Mutating a minibinder against a DUF1285 protein

The target is a DUF1285 domain-containing protein from Halomonadaceae.

Target sequence: MSLEPLLAHLAPLGPMPPLERWDPPLSGDMDLTIDAEGHWIHEGAPIRRAPLVRLLASVLRREADGHYYLVSPEEKWRIRVVDRPLLIVDADRDEGGDWWLTTQVGERVRLDGDHLLTLSRTPDGARVPELALRHGLSGRLNRPLFYRLVEAAEHRRRGETLALGLASGGHWHPLGCLDADGNEVACD

Starting binder, a 65-residue minibinder: MKTKEEKVAERIIEAYGGDGNEEVEQQVLAFMRAVEAGELTEDEVDLFASLFGLNERRRRRRRRR

Predicted starting complex, target first:
């Protein structure tokens, strides 16, 4: 099968269409679940090709009602997300000292004021950072990365609380906080 | 006659239609290469067809008074 006629009509793609401009009526619920390990499962079958997952993720948004939707100009479908829609699987530091995190689909994002780390609980109750991304979406740090970043973390004392975190993009990004007894506590 | 996969590819191109965003272009091209190679499962085609308004199996109930 050849797609050459279709490719001949593919103009250079512009900036990602502003997802916020697409406001179709709700079409229904799609049998699609993103599990806590970042697997995309449609009607019981995993979507295995990373480029297809990346394409779907580009049209995913979280709306003010707290639900997640896949959106096109004509359709809006509610999906199920067990924890967060994306997983953060790697990090590295650039020459300027800023941290760059990589999603499971290969997207690289700098920790800065537009992409903050915050702590929240996973479905099993652990406090693990999540990274703000776009359109209300976030990515949960996987555990090996989280522990690796804790080893590289800066320590700051705030009263009797010890805060562990990363300085990046002009902001402090918490990884965790400990009280005077060494117990995990909220970072404010 | 166009296949369902080709119709889906056309709708993706129309939706993203373009001003040169390389990331979106690469994702659309990856989808199209999978179609050309015959590597999409029926389930994957149905997913994208539903998202881009090509799935004729809509459940619709009409109520009369």
């Amino acid at each position: 099968m050849s797609l050459e006629p279709l490719l001949a009509h593919l103009a250079p793609l512009g900036p990602m269409p502003p997802l916020e401009r697409w406001d179709p009526p709700l079409s229904g619920d799609m049998d699609l679940t993103i599990d806590a390990e970042g697997h995309w499962i449609h009607e019981g079958a995993p979507i295995r090709r990373a480029p297809l997952v990346r394409l779907l993720a580009s049209v995913l948004r979280r709306e003010a009602d707290g639900h997640y939707y896949l959106v096109s100009p004509e359709e809006k479908w509610r999906i199920r997300v067990v924890d967060r829609p994306l997983l953060i699987v790697d990090a590295d530091r650039d020459e300027g000292g800023d941290w760059w995190l990589t999603t499971q689909v290969g997207e690289r994002v700098r920790l800065d004021g537009d992409h903050l780390l915050t702590l929240s609980r996973t479905p099993d109750g652990a406090r693990v950072p999540e990274l703000a991304l776009r359109h209300g979406l976030s990515g949960r740090l996987n555990r090996p990365l989280f522990y690796r970043l804790v080893e590289a973390a800066e320590h700051r004392r705030r009263g009797e609380t010890l805060a562990l975190g990363l300085a990046s993009g002009g902001h402090w990004h918490p990884l965790g906080c400990l009280d005077a007894d060494g117990n995990e506590v909220a970072c404010d | 006659m166009k296949t369902k996969e080709e119709k889906v590819a056309e709708r993706i191109i129309e939706a993203y239609g373009g001003d040169g965003n390389e990331e979106v272009e690469q994702q659309v091209l990856a989808f199209m290469r999978a179609v050309e190679a015959g590597e999409l499962t029926e389930d994957e085609v149905d997913l994208f067809a539903s998202l881009f308004g090509l799935n004729e199996r809509r459940r619709r109930r009409r109520r009369r008074r």

Every structure and binding outcome here is a computed prediction, and nothing has been measured.

The first candidate is Q27M/L40F, and the model says it weakens the interface. At binder position 27, in helix 2, methionine keeps glutamine's contact with the target's L55 but loses R54. In the following loop, F40 reaches the target's R49 as well as L52. Elsewhere, the binder's S50 loses its backbone hydrogen bond to the target's W77. Either mutation could be responsible, and neither is kept.

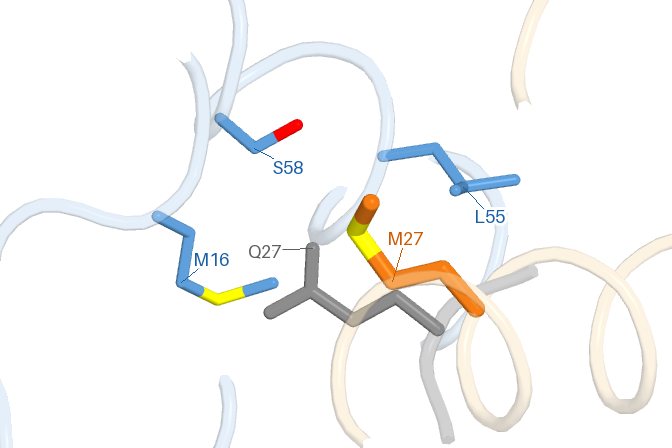
Q27M near the target's M16, L55 and S58, with the old binder laid onto the new pose, the old side chain gray, the new one orange and target residues blue. These views use one predicted model apiece and draw its polar contacts as dashes; the text follows the consensus of the predictions, so the two can differ.

Next is E23L/A34D/D43S, and in silico its affinity improves over the starting design. The pose shifts. In binder helix 2, L23 gives up a salt bridge with the target's R54 and rests against G14, while D34 makes a new salt bridge with the target's R49. In helix 3, S43 still hydrogen-bonds to the target's H42 but no longer puts a negative charge beside its E43. Better charge matching is a plausible explanation, though the credit can't be divided. All three mutations carry forward.

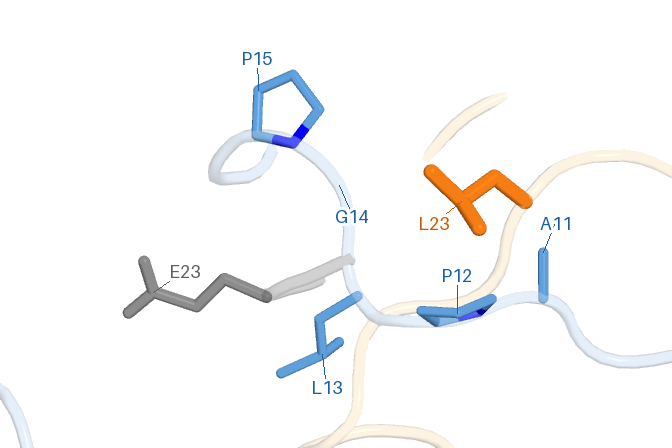
E23L beside the target's A11 through P15, with the old binder laid onto the new pose.

I'd call F31V/S43Q neutral for predicted binding. Though smaller than phenylalanine, V31 in binder helix 2 still touches the target's L52 and L55, and adds P51. Q43 hydrogen-bonds to the target's E43 instead of H42. The pose moves, trading some contacts for others, and the best design so far stands.

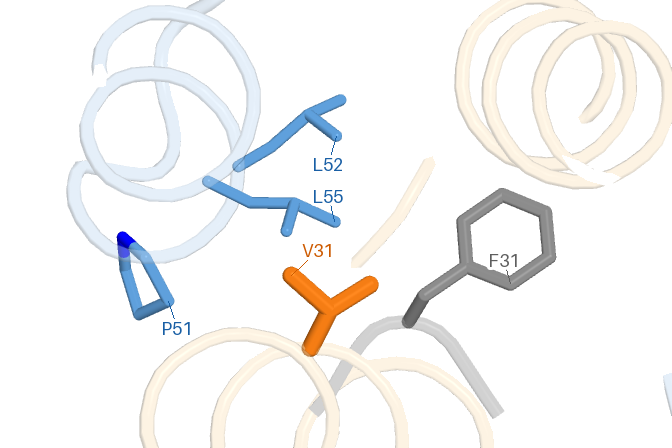
F31V with the target's P51, L52 and L55.

The Q27R/E39L variant probably binds more strongly, according to the model. The binder's Q27 simply lay against the target's R54. In a shifted pose, arginine keeps that contact, forms a salt bridge with the target's E107, and hydrogen-bonds to S58 and the backbones of R54 and V105. That network seems to outweigh the like charge of the target's nearby R134. Meanwhile, binder loop residue 39 goes from resting on the target's R49 to grazing it. The arginine is the likelier contributor, but it isn't tested alone, and both mutations stay.

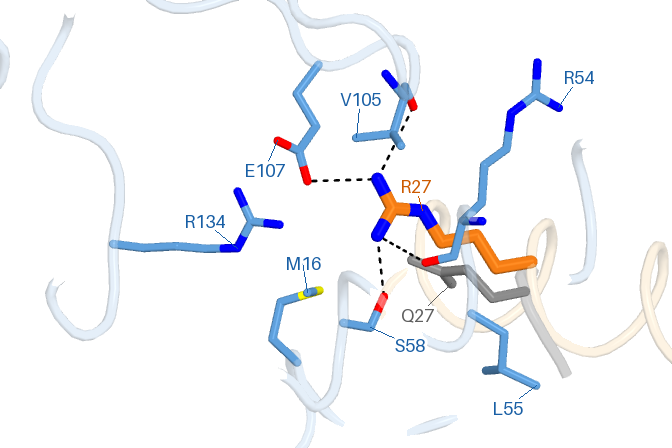
Q27R among the target's M16, R54, L55, S58, V105, E107 and R134.

By the model's reckoning, D19E/N21D binds about as well as the best design so far. Both positions lie in the loop after binder helix 1. D19 only brushed the target's G14 and P15, and E19 finds no steady partner, while D21 sits on the target's P15 just as asparagine did. Little changes, and the pair is set aside.

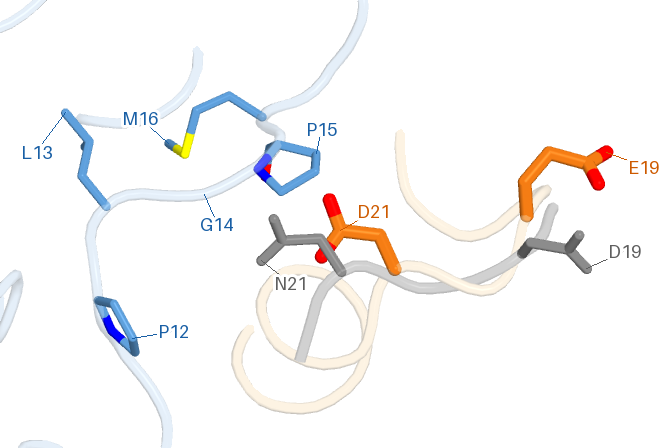
D19E/N21D alongside the target's P12 through M16.

The model says D46R greatly weakens the interface. The aspartate, in binder helix 3, had no steady target contact, and arginine gains a salt bridge with the target's E43. However, the binder's D34 and L40 both lose touch with the target's L52. Perhaps an exposed ion pair, which competes with water, is poor payment for that packing, though the contacts don't fully explain so large a drop. D46 stays.

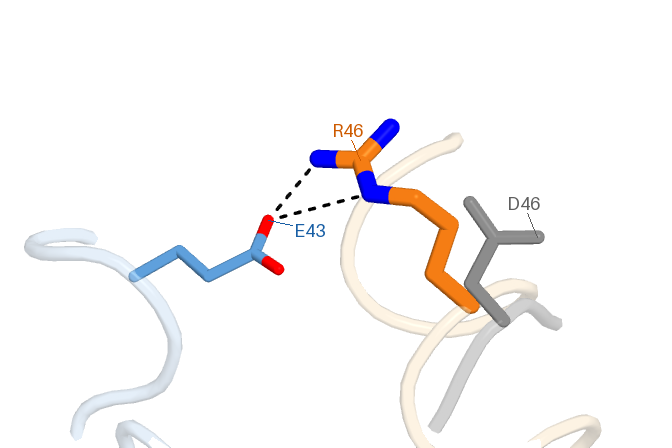
D46R and the target's E43.

In silico, the affinity of Y16K/F48K/G53T falls far below the best design so far. The model can't place this binder with confidence, so only the old contacts are informative. Y16, in binder helix 1, lay against the target's P17 and V59, and F48, in helix 3, covered the target's L52, L55 and L56. The binder's loop residue G53 only skimmed the target's E74 and E75. Putting charged lysines on two greasy surfaces is the likely problem, and the candidate is dropped.

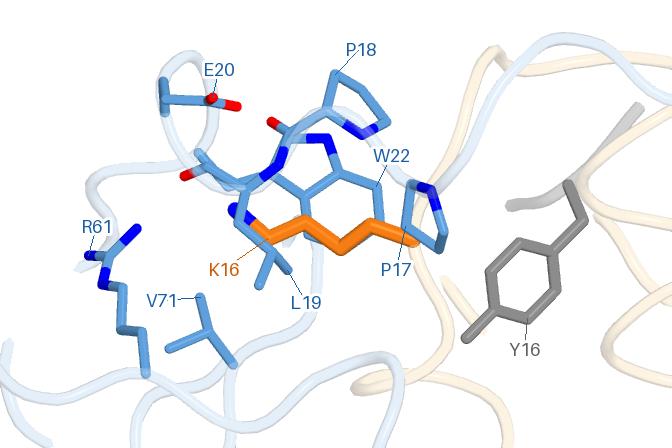
Y16K near the target's P17 through E20, W22, R61 and V71, with the variant laid onto the earlier design's pose.

I'd call Y16F a winner for predicted binding. Tyrosine touched the target's P17 and V59, whereas phenylalanine settles against its M16 and L55. The binder's tyrosine had already lost a hydrogen bond to the target's S58 when Q27R/E39L came in. Removing the hydroxyl presumably lets the ring sit in nonpolar surroundings without burying an unpaired polar group. This mutation acts alone, so it earns the credit and is carried forward.

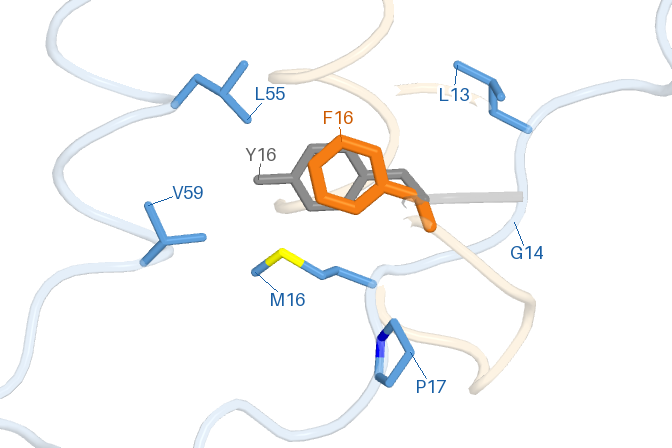
Y16F among the target's L13, G14, M16, P17, L55 and V59.

The N21E/L51F variant probably binds much less strongly, and the model finds no reliable pose for it. The binder's N21 has no steady contact in the best design so far. L51, in helix 3, fits against the target's L70, V71 and S72 and makes a backbone hydrogen bond to S72. A bulky ring may not fit there, although the added charge at 21 can't be ruled out. Neither is adopted.

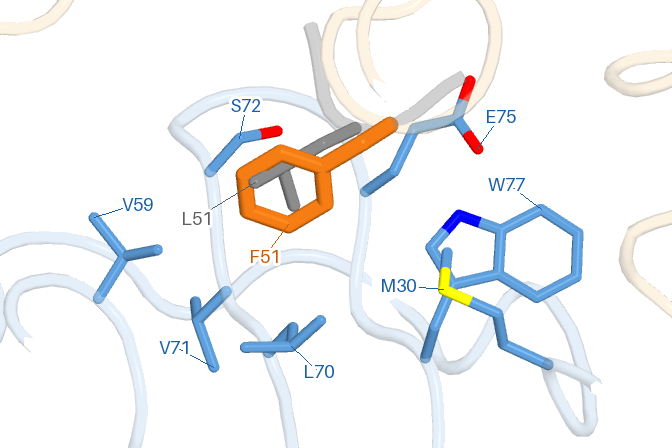
L51F with the target's M30, V59, L70, V71, S72, E75 and W77.

By the model's reckoning, L39E/R62I is a weaker binder than the best design so far. Restoring the binder's E39 renews its packing against the target's R49. But R62, in the binder's arginine-rich tail, had a salt bridge with the target's E75 and a hydrogen bond to its S27, and isoleucine replaces neither. Those polar links may matter more than the regained contact. L39 and R62 remain.

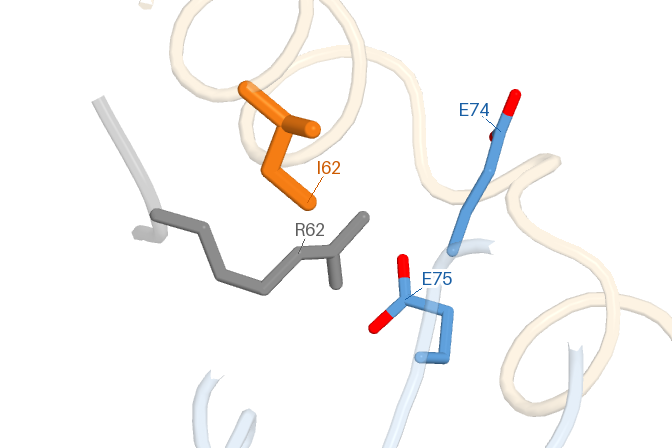
R62I near the target's E74 and E75, with the old binder laid onto the new pose.

The model says G20L/L40E/E44Y severely weakens the interface, leaving no dependable pose. The binder's L40 and E44 both rested on the target's L52, while G20 had no steady contact. A charge at 40 could spoil that packing, tyrosine at 44 could crowd it, and losing glycine could strain the binder's loop. These possibilities can't be separated, and all three mutations are discarded.

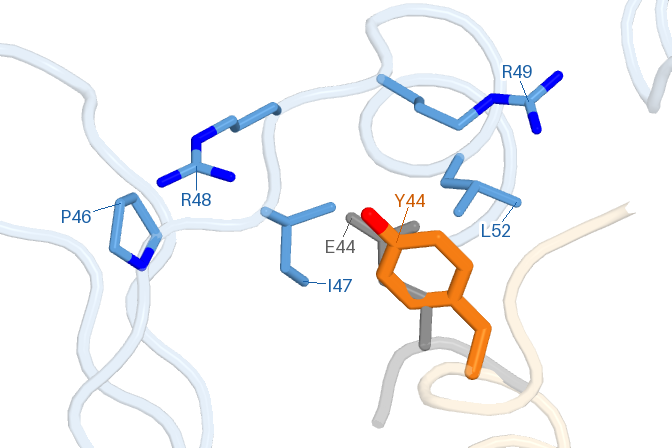
E44Y beside the target's P46 through R49 and L52.

In silico, the affinity of S43P/R65D is on par with the best design so far. Proline loses the hydrogen bonds that the binder's S43 made to the target's H42, and only grazes H42 and E43. The binder's terminal residue 65 has no steady contact either way. A new backbone hydrogen bond between the binder's G20 and the target's G14 may compensate, or the serine's bonds may simply be dispensable. Nothing carries forward.

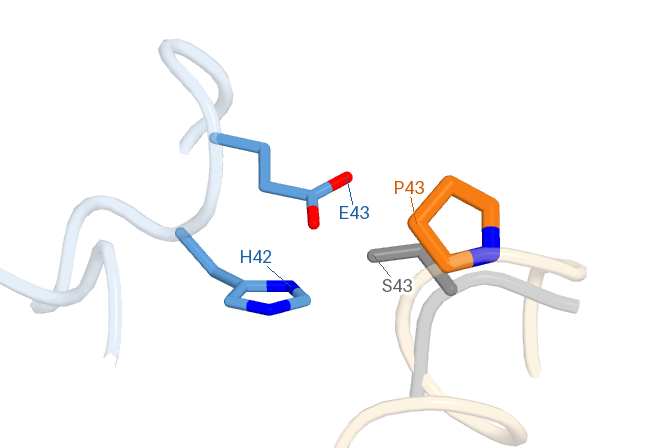
S43P next to the target's H42 and E43.

I'd call M32I/F48H a heavy loser for predicted binding. In binder helix 2, residue 32 trades the target's L7 for L3. H48 still touches the target's L52 and L56 but loses L55, and the binder's D34 slips off the target's P51 and L52. A smaller, more polar ring probably suits this leucine patch poorly, which fits the earlier lysine candidate, though neither isolates position 48. M32 and F48 stay.

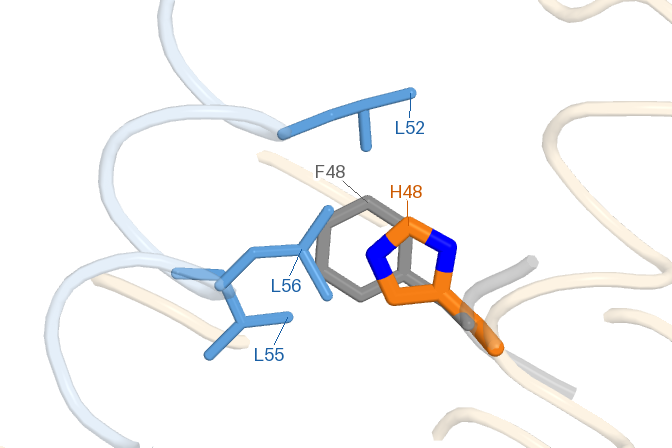
F48H against the target's L52, L55 and L56.

The model suggests that L29A/L54A probably binds more strongly. Neither binder position, 29 in helix 2 or 54 in the loop after helix 3, has a steady target contact just before or after the change. Elsewhere, the binder's D19 gains a salt bridge with the target's R21, and its S43 gains a hydrogen bond to the target's E43. Trimming the leucines may let the binder settle differently, but local contacts don't explain the gain. Both alanines are kept.

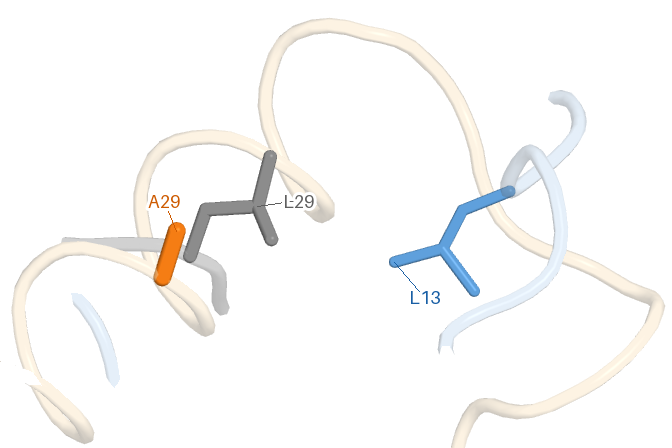
L29A and the target's L13.

By the model's reckoning, F16L/E25Y is a far weaker binder than the best design so far. The binder's F16 now nestles among the target's W22, L55 and V59. Leucine keeps W22 and picks up P17, but loses the other two. In binder helix 2, Y25 lies against the target's L7 and L10, where glutamate made only glancing contacts nearby. The binder's D34 and L40 also come off the target's L52. Leucine may underfill the pocket, or tyrosine may push the helix aside, and both are rejected.

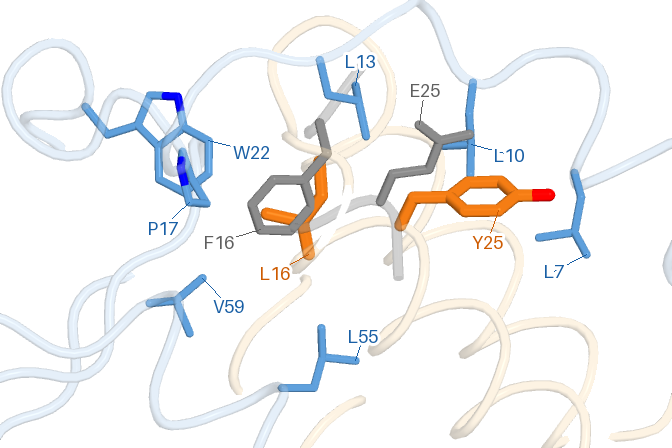
F16L/E25Y among the target's L7, L10, L13, P17, W22, L55 and V59.

The model says D46R/S50D/N55D sharply weakens the interface. The binder's R46 again pairs with the target's E43. D50, in helix 3, preserves serine's packing and backbone hydrogen bond with the target's W77, and binder loop position 55 remains without a steady contact. The salt bridge from the binder's D19 to the target's R21 disappears. D46R is the main suspect, since it did similar harm alone, and the candidate is dropped.

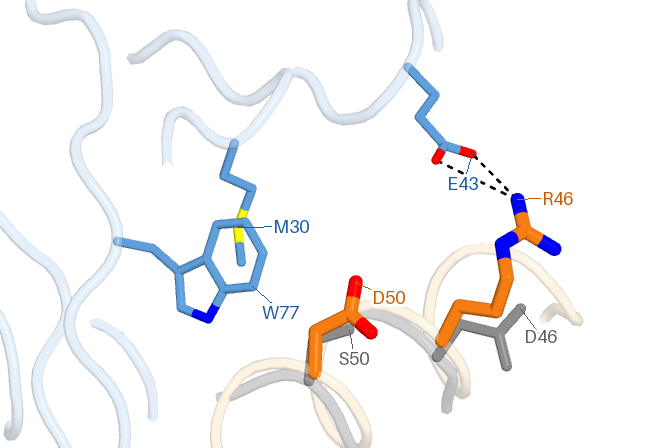
S50D and D46R with the target's M30, E43 and W77.

In silico, the affinity of F16W/E36D declines steeply. Tryptophan keeps the target's L55 and V59 but trades W22 for P17. In binder helix 2, the shorter D36 loses glutamate's contacts with the target's S2 and L3. The pose shifts, pulling the binder's R27 away from the target's V105. An oversized ring could be the cause, as could the lost grip near the target's N-terminus. F16 and E36 remain.

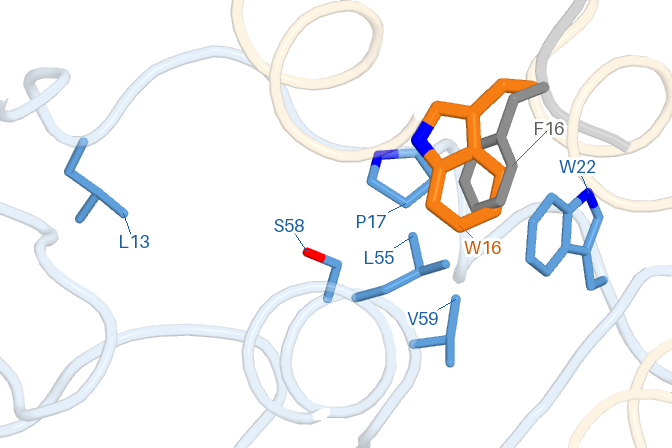
F16W among the target's L13, P17, W22, L55, S58 and V59.

I'd call D19V/S50D neutral for predicted binding. The binder's V19 gives up the salt bridge with the target's R21 and only brushes L13 and M16, while D50 again keeps its hold on the target's W77. This suggests that the bridge is dispensable and that S50D was not the main trouble in the earlier triple mutant. The best design so far is unchanged.

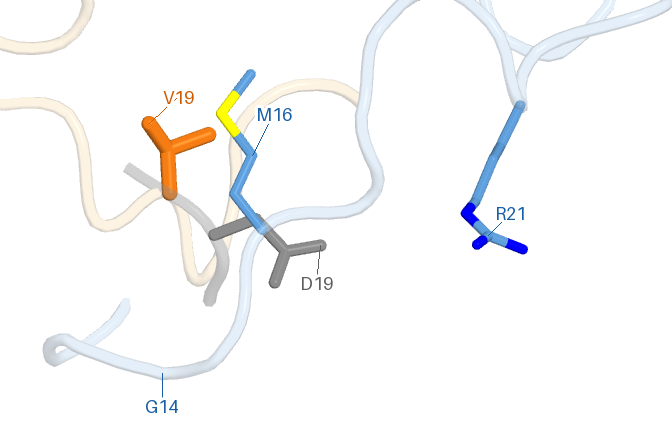
D19V near the target's G14, M16 and R21.

The best design overall carries Y16F/E23L/Q27R/L29A/A34D/E39L/D43S/L54A. It has a confidently modelled interface and is predicted to bind far better than the starting design.

Final sequence: MKTKEEKVAERIIEAFGGDGNELVEQRVAAFMRDVEAGLLTESEVDLFASLFGANERRRRRRRRR

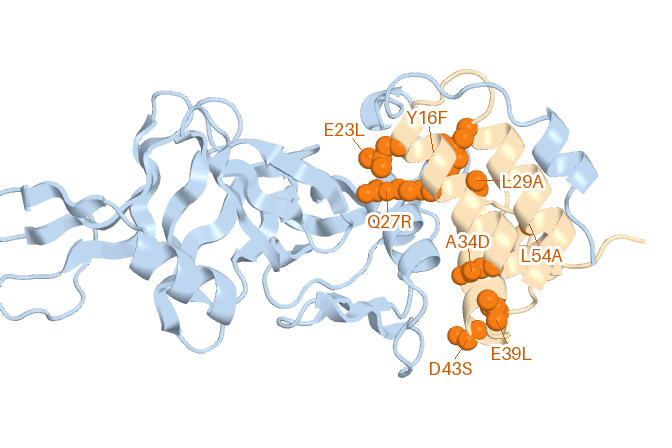
The whole final complex, with the target pale blue, the binder pale orange and side chains that differ from the start as orange spheres.

The predictions favor a binder that covers the target's hydrophobic surface with side chains of the right size. Phenylalanine is the best residue tried at binder position 16, facing the target's W22, L55 and V59. The binder's F31, L40 and F48 cover the target's leucine patch around L52, while the binder's L47 and L51 reach the target's M30, L56, L70 and V71. Position 31 appears to accept valine, but candidates with polar residues at 48, a charge at 40 or a ring at 51 all fare badly in the model, each alongside other mutations.

Around that core, the predictions favor well-placed charges: the binder's R27 toward the target's E107 and S58, its D34 toward the target's R49, and its R62 toward the target's E75. Binder positions 19, 43 and 50 look forgiving, although a neutral residue at 43 avoids repelling the target's E43, and alanines suit 29 and 54. The clearest thing to avoid is arginine at binder position 46, where a new salt bridge comes with much weaker predicted binding. More broadly, the predictions disfavor changes that loosen the packing on the target's L52.